Single-residue variants of a minibinder against a Pedobacter KilA-N protein

The target is a KilA-N DNA-binding domain-containing protein from Pedobacter.

Target sequence: MNEQNFVKVMENKEIQEDRVTDEMIMNRIYVLRGQKVMIDTDLARLYLIGDHKIRTILKKNSGRFPDDFMFSLNSEDELSLIRQDSELKHKSRRRASPIAFTEQGLSMLSGLLKSKQAIAVNIRIIRIFSLIRQILPDFPELYREMEQFKNSLLSSDH

Starting binder sequence: GEHEVRSYAKFMSRIMGVPEKYLLRVFRALARLEERGASNPENRRETIREIARVARDFLLDHPEMLPQAVSLYLLGVRLVGLLAQ

Predicted starting complex, target first:
Amino acid sequence: MNEQNFVKVMENKEIQEDRVTDEMIMNRIYVLRGQKVMIDTDLARLYLIGDHKIRTILKKNSGRFPDDFMFSLNSEDELSLIRQDSELKHKSRRRASPIAFTEQGLSMLSGLLKSKQAIAVNIRIIRIFSLIRQILPDFPELYREMEQFKNSLLSSDH
Amino acid sequence: GEHEVRSYAKFMSRIMGVPEKYLLRVFRALARLEERGASNPENRRETIREIARVARDFLLDHPEMLPQAVSLYLLGVRLVGLLAQ
Repeated sequence: MNEQNFVKVMENKEIQEDRVTDEMIMNRIYVLRGQKVMIDTDLARLYLIGDHKIRTILKKNSGRFPDDFMFSLNSEDELSLIRQDSELKHKSRRRASPIAFTEQGLSMLSGLLKSKQAIAVNIRIIRIFSLIRQILPDFPELYREMEQFKNSLLSSDH
Repeated sequence: GEHEVRSYAKFMSRIMGVPEKYLLRVFRALARLEERGASNPENRRETIREIARVARDFLLDHPEMLPQAVSLYLLGVRLVGLLAQ
């Protein structure tokens, strides 16, 4: 399986020849506030655009990004990020708090990108998020299965 | 190969809150299923039993993490189904 099984399910829609791999993208997906997100500075680097370009897009298009599409990290968020990726302990050079984008925020951002590189990478990002959402159980399914699984585990039947 | 399995296990560990070692066991079971033929119902049932054992071991090691154990099991079952397509 290995990557072939998971990748076949997750990433069988291969992205051809840019420098950015699906592994590089996945390494930059974090969980903050119970949601899967990516951070503005990581996105800028993956898109090969200037560090400030994403913030410029946000300023010009603020009405497209409700609070459930993007948020600035608070201190608790930054600590959580460091727990997930210890390399971030050595911190960013930017003075402003990082901005997190949710799946819906990344979808909105996709329509505002101009370069071919940024567009291609964003499509791959959205596909990865969508696939993760499809393969992980939703809350109602999880709730139903918890009672059945718990009963099965406690059973002496094997 | 093995590098990719470890990379995906590390990623899914972060997303699901499940220690990497349990995800590695599930992904290796899925790799064996693919080698043996996922279209065979008996191979799928055997693999699902392996996945259930992994989820049970995880819950026994971490009794407070029932939702994560169930999520691990359901992920495995879904991936078995997708391999069969």

All structures and outcomes described here are computed predictions, and none comes from an experiment.

Editing Ser71 to Phe, in helix 4 of the binder, gives a variant that ranks lower than the starting design. The serine only grazes target Pro137 and Leu142, whereas the ring lies against both and reaches target Phe139. However, binder Ala55 and Leu66 lose contact with target Phe149, which suggests that the bulky ring fits only by disturbing other packing. The starting design remains the parent, the best design so far and the one on which the next edit is made.

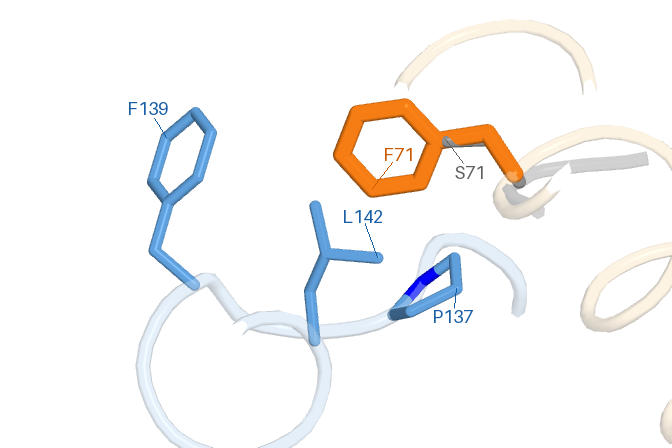
Binder Ser71 to Phe, with the old side chain in gray, the new one in orange, and target Pro137, Phe139 and Leu142 in blue. Each close-up shows one of several predicted models, with close polar atoms joined by dashes; only those that persist from model to model count as bonds in the text.

Tyr8 to Asp, in helix 1, scores level with the parent and is not kept. The tyrosine rests against target Met26, while the shorter, charged aspartate hardly reaches it. This aromatic contact therefore seems to contribute little.

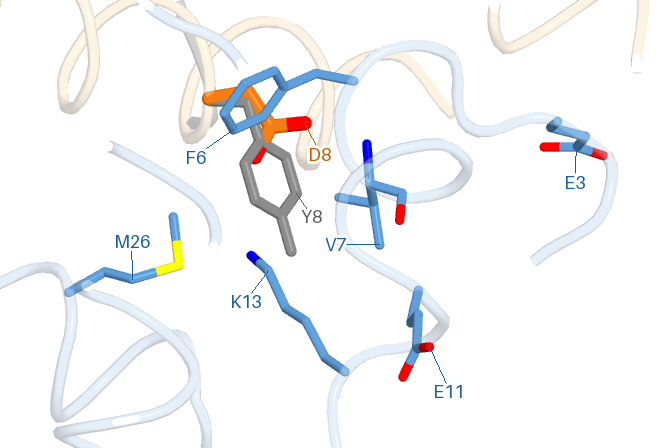
Binder Tyr8 to Asp, shown with target Met26 and residues near the target's N-terminus, including Phe6 and Val7.

Near the end of helix 4, Leu83 to Tyr leaves the ranking essentially unchanged. Neither side chain makes a lasting contact with the target, so the added ring and hydroxyl have no evident partner. The parent retains Leu83.

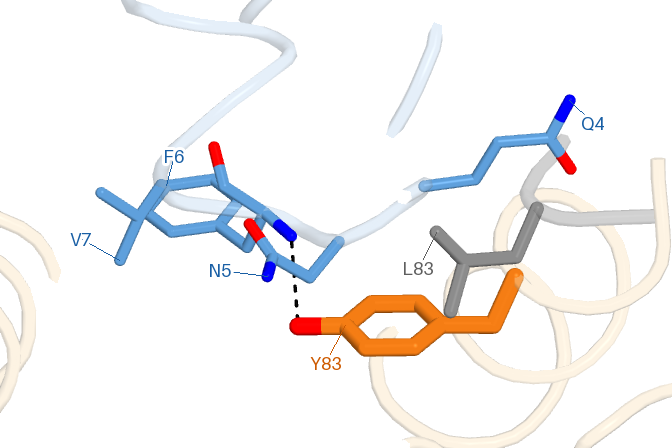
Binder Leu83 to Tyr, shown with target Gln4, Asn5, Phe6 and Val7.

His3 to Ala, at the start of helix 1, brings neither a predicted gain nor a loss. The histidine only brushes target Glu23 in this parent, and alanine gives up that marginal contact at no apparent cost. The edit is not carried forward.

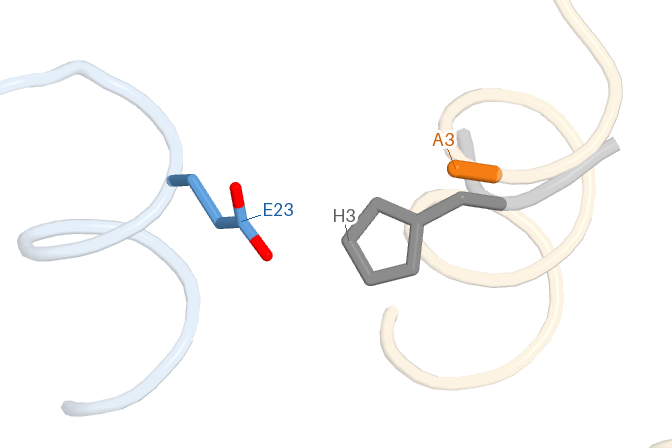
Binder His3 to Ala, shown with target Glu23.

With Ser7 to Val, one turn along helix 1, the variant ranks higher than the parent. Serine lies against target Glu23 and hydrogen-bonds to it; valine keeps the packing but cannot form the bond. Binder Met12 now meets target Ile135, and binder Arg14 settles against target Tyr30 and exchanges a hydrogen bond to the backbone of target Met26 for one to that of Gln84. Binder Leu74 loses contact with target Glu145. The benefit may come from this wider reseating of the binder more than from the valine's own contact. This variant becomes the parent.

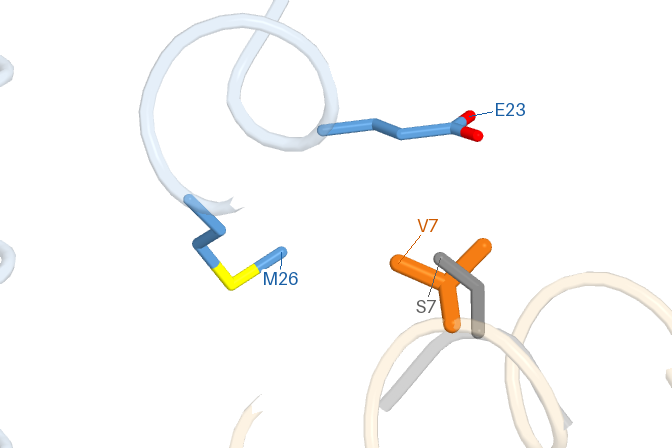
Binder Ser7 to Val, shown with target Glu23 and Met26.

Leu74 to Arg, in helix 4, is a predicted loss. Arginine preserves the leucine's contact with target Pro137 and adds a salt bridge to target Glu141, while binder Arg56 pairs with target Asp157. In exchange, binder Ser71 and Leu75 come away from target Pro137 and Leu136, respectively, and binder Arg14 loses its bond to the backbone of target Gln84. Charged groups must shed water to pair, and the new bridges probably do not repay the lost contacts. Leu74 stays.

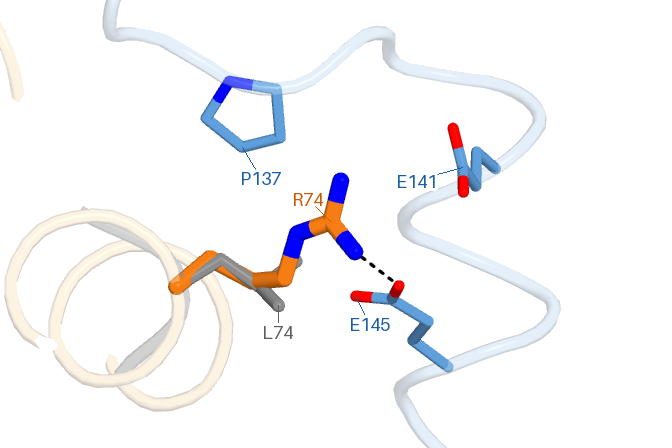
Binder Leu74 to Arg, shown with target Pro137, Glu141 and Glu145.

The variant carrying Leu74 to Lys scores below the parent and is set aside. Lysine reaches beyond target Pro137 to Leu142 and Phe149 and forms a salt bridge with target Glu145. Meanwhile, binder Leu75 loses target Leu136, and binder Arg78 loses both its contact with target Pro137 and its bridge to Glu141. Both long, positive side chains at position 74 thus appear to make their own contacts at the expense of their neighbors' fit against the target loop at Leu136 and Pro137.

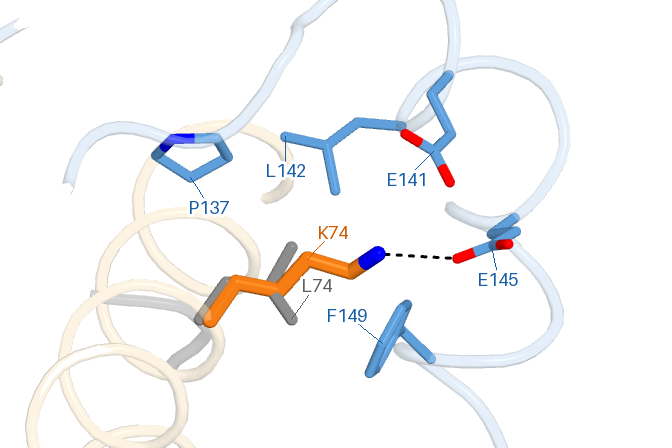
Binder Leu74 to Lys, shown with target Pro137, Glu141, Leu142, Glu145 and Phe149.

In helix 3, Arg56 to Lys ranks about the same as the parent. Lysine retains the positive charge and the contact with target Leu153 and adds a hydrogen bond to target Ser156, while binder Ala69 comes against target Phe149. These additions seem to matter little, as is plausible for a conservative edit at the edge of the interface. The parent keeps Arg56.

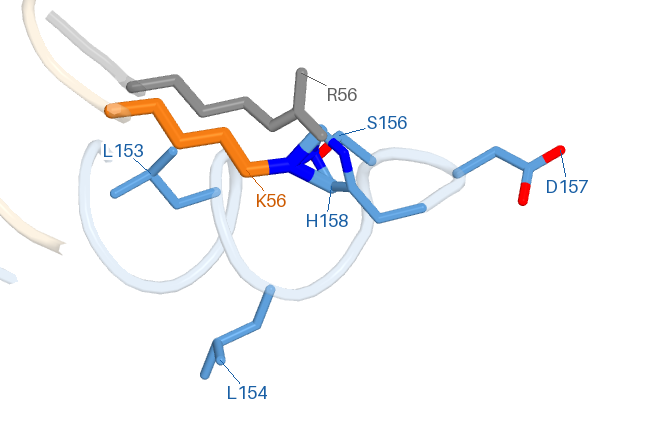
Binder Arg56 to Lys, shown with target Leu153, Leu154, Ser156, Asp157 and His158.

Changing Phe11 to Ile in helix 1 yields what is expected to be a weaker binder. The phenyl ring spans a hydrophobic patch formed by target Met26, Ile29 and Ile132, of which isoleucine reaches only Ile29. Binder Ile15 takes up the contact with target Ile132, but binder His3, Met12 and Ser71 lose their respective interactions with target Glu23, Ile135 and Pro137. A smaller, branched side chain apparently cannot cover the patch as the flat ring does, and Phe11 is retained.

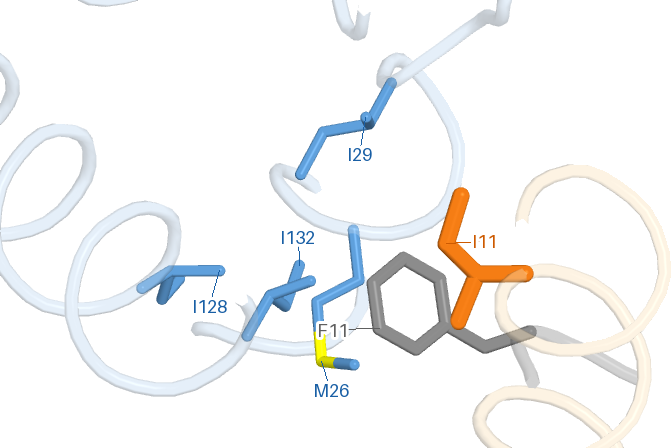
Binder Phe11 to Ile, shown with target Met26, Ile29, Ile128 and Ile132.

Arg78 to Pro, in helix 4, is inferior by the score and is dropped. The arginine lies along target Ile135 and Pro137, donates a hydrogen bond to the backbone of target Leu136 and forms a salt bridge with target Glu141. Proline keeps only the Ile135 contact, and a new contact between binder Leu59 and target Leu154 does not compensate. The missing polar interactions are a likely cause, and proline may also strain the helix.

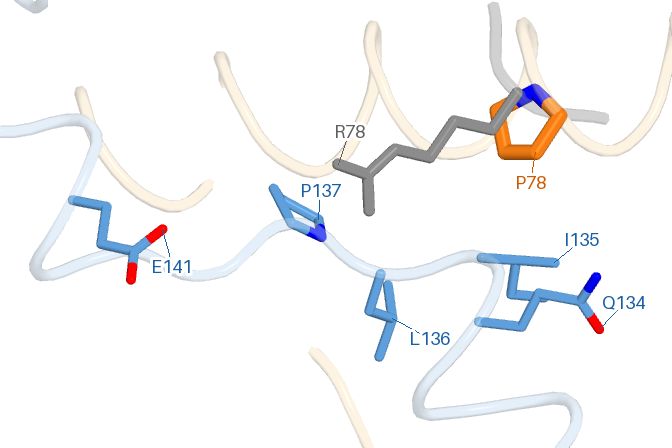
Binder Arg78 to Pro, shown with target Gln134, Ile135, Leu136, Pro137 and Glu141.

At the same position, Arg78 to Leu ranks lower than the parent. Leucine also touches only target Ile135. Binder His3 and Ser71 gain packing with target Glu23 and Phe139, but binder Val70 and Leu75 lose theirs with target Leu142 and Leu136. Because leucine suits a helix well, the simplest reading of both variants is that the position depends on arginine's hydrogen bonding and charge. Arg78 remains in the parent.

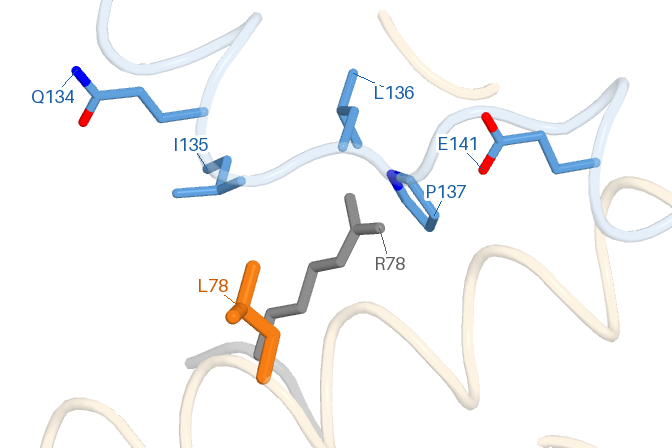
Binder Arg78 to Leu, shown with target Gln134 through Pro137 and Glu141.

Leu74 to Ile scores above the parent. Both isomers rest against target Pro137; elsewhere, binder Arg56 gains a salt bridge to target Asp157, and binder Arg78 gives up its packing against target Pro137. Unlike arginine and lysine, isoleucine keeps the position compact and nonpolar and leaves binder Leu75 against target Leu136, which may be why it is tolerated. The contacts do not clearly explain its advantage over leucine. Ile74 joins Val7 in the new parent.

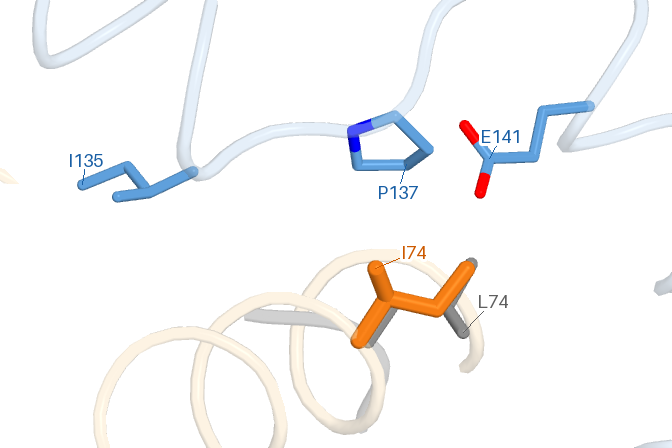
Binder Leu74 to Ile, shown with target Ile135, Pro137 and Glu141.

One turn earlier in helix 4, Val70 to Arg produces a predicted loss. Valine sits among target Leu142, Met146 and Phe149. Arginine keeps the latter two but leaves Leu142 and forms a salt bridge with target Glu141. Binder Arg78 loses its own bridge to that glutamate, and binder Leu75 parts from target Leu136. The edit seems to put a charge on a hydrophobic surface while competing for a partner already in use, and it is not adopted.

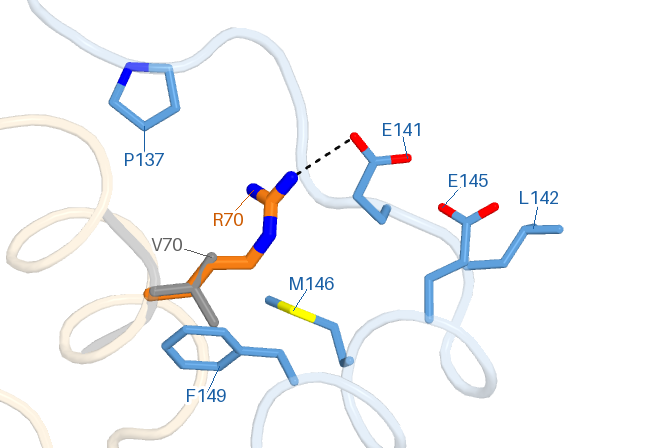
Binder Val70 to Arg, shown with target residues including Glu141, Leu142, Met146 and Phe149.

The variant with Leu75 to Met, also in helix 4, is superior by the score. Methionine contacts target Ile135 and Leu136, as leucine does. Binder Leu82 now reaches target Gln134, while the bridge from binder Arg56 to target Asp157 disappears. The flexible, unbranched side chain may conform better to the same nonpolar surface and let the end of the helix settle against the target. Met75 is carried into the parent.

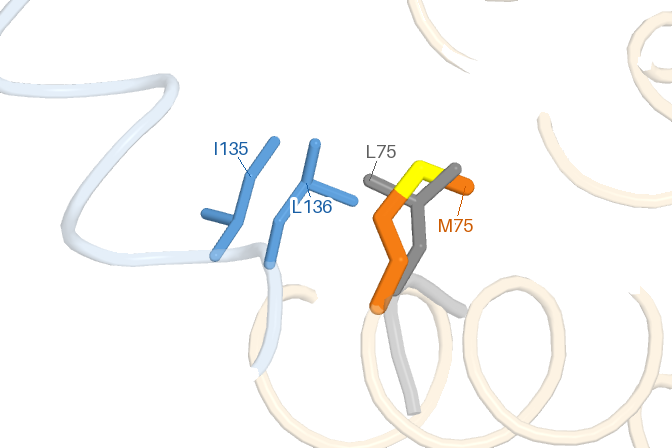
Binder Leu75 to Met, shown with target Ile135 and Leu136.

Phe11 to Tyr, in helix 1, scores far below the parent. Phenylalanine here nestles among target Met26, Ile29, Ile128 and Ile132. Tyrosine leaves the isoleucines, lies instead against target Glu23, Met26 and Asn27, and hydrogen-bonds to the Glu23 backbone. Binder His3 loses its bond to target Glu23, binder Glu4 comes close to that like-charged residue, and binder Met12 loses target Ile135. The cost of burying a hydroxyl among nonpolar side chains probably drives the ring out of the patch and shifts the helix with it. The parent keeps Phe11.

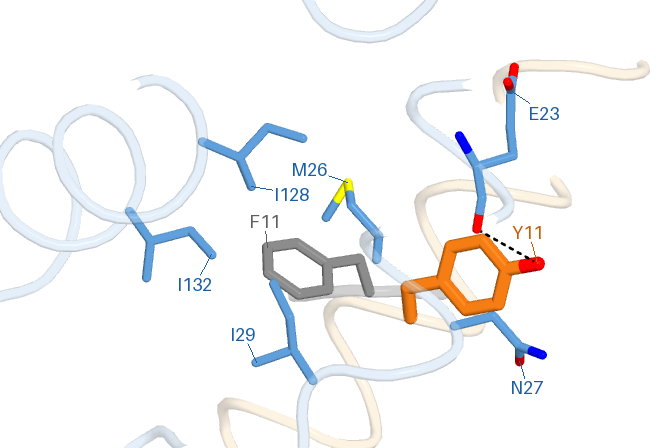
Binder Phe11 to Tyr, shown with target Glu23, Met26, Asn27, Ile29, Ile128 and Ile132.

The best design overall combines Ser7 to Val, Leu74 to Ile and Leu75 to Met. It ranks far higher than the starting design, and its interface is predicted with confidence.

Final binder sequence: GEHEVRVYAKFMSRIMGVPEKYLLRVFRALARLEERGASNPENRRETIREIARVARDFLLDHPEMLPQAVSLYIMGVRLVGLLAQ

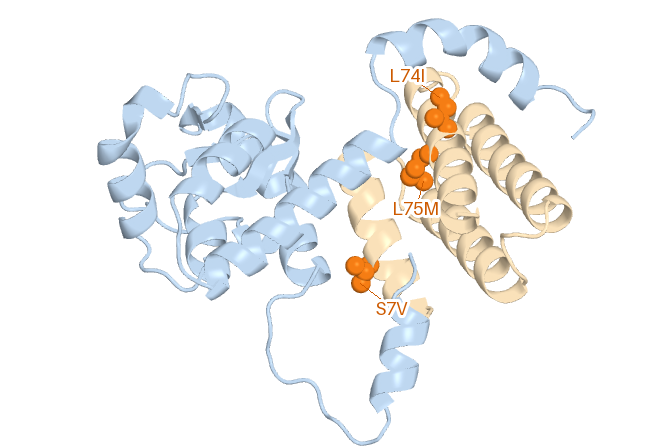
The whole final complex, with the target in pale blue, the binder in pale orange and the side chains that differ from the start as orange spheres.

The predictions favor a binder that engages this target through helices 1 and 4. On helix 1, they favor a nonpolar aromatic ring at position 11 to cover target Met26, Ile29, Ile128 and Ile132, and valine over serine at position 7, beside target Glu23. Binder Met12 and Met16 add hydrophobic contacts and Arg14 bonds to the target backbone, although no variant tests these residues. On helix 4, the preferred side chains are a small one at position 71 and nonpolar ones around it: Val70 against target Leu142, Met146 and Phe149, Ile74 against target Pro137, and Met75 against target Ile135 and Leu136. Arginine is favored at position 78, where it bonds to the backbone of target Gln134 and Leu136 and pairs with target Glu141.

The edits tried at binder positions 3, 8, 56 and 83 make little difference. The predictions disfavor a smaller branched side chain or, above all, a ring hydroxyl at position 11, a bulky ring at 71, and removal of the arginine at 78. They also disfavor long, positive side chains at 70 and 74, where each new salt bridge comes with the loss of existing contacts.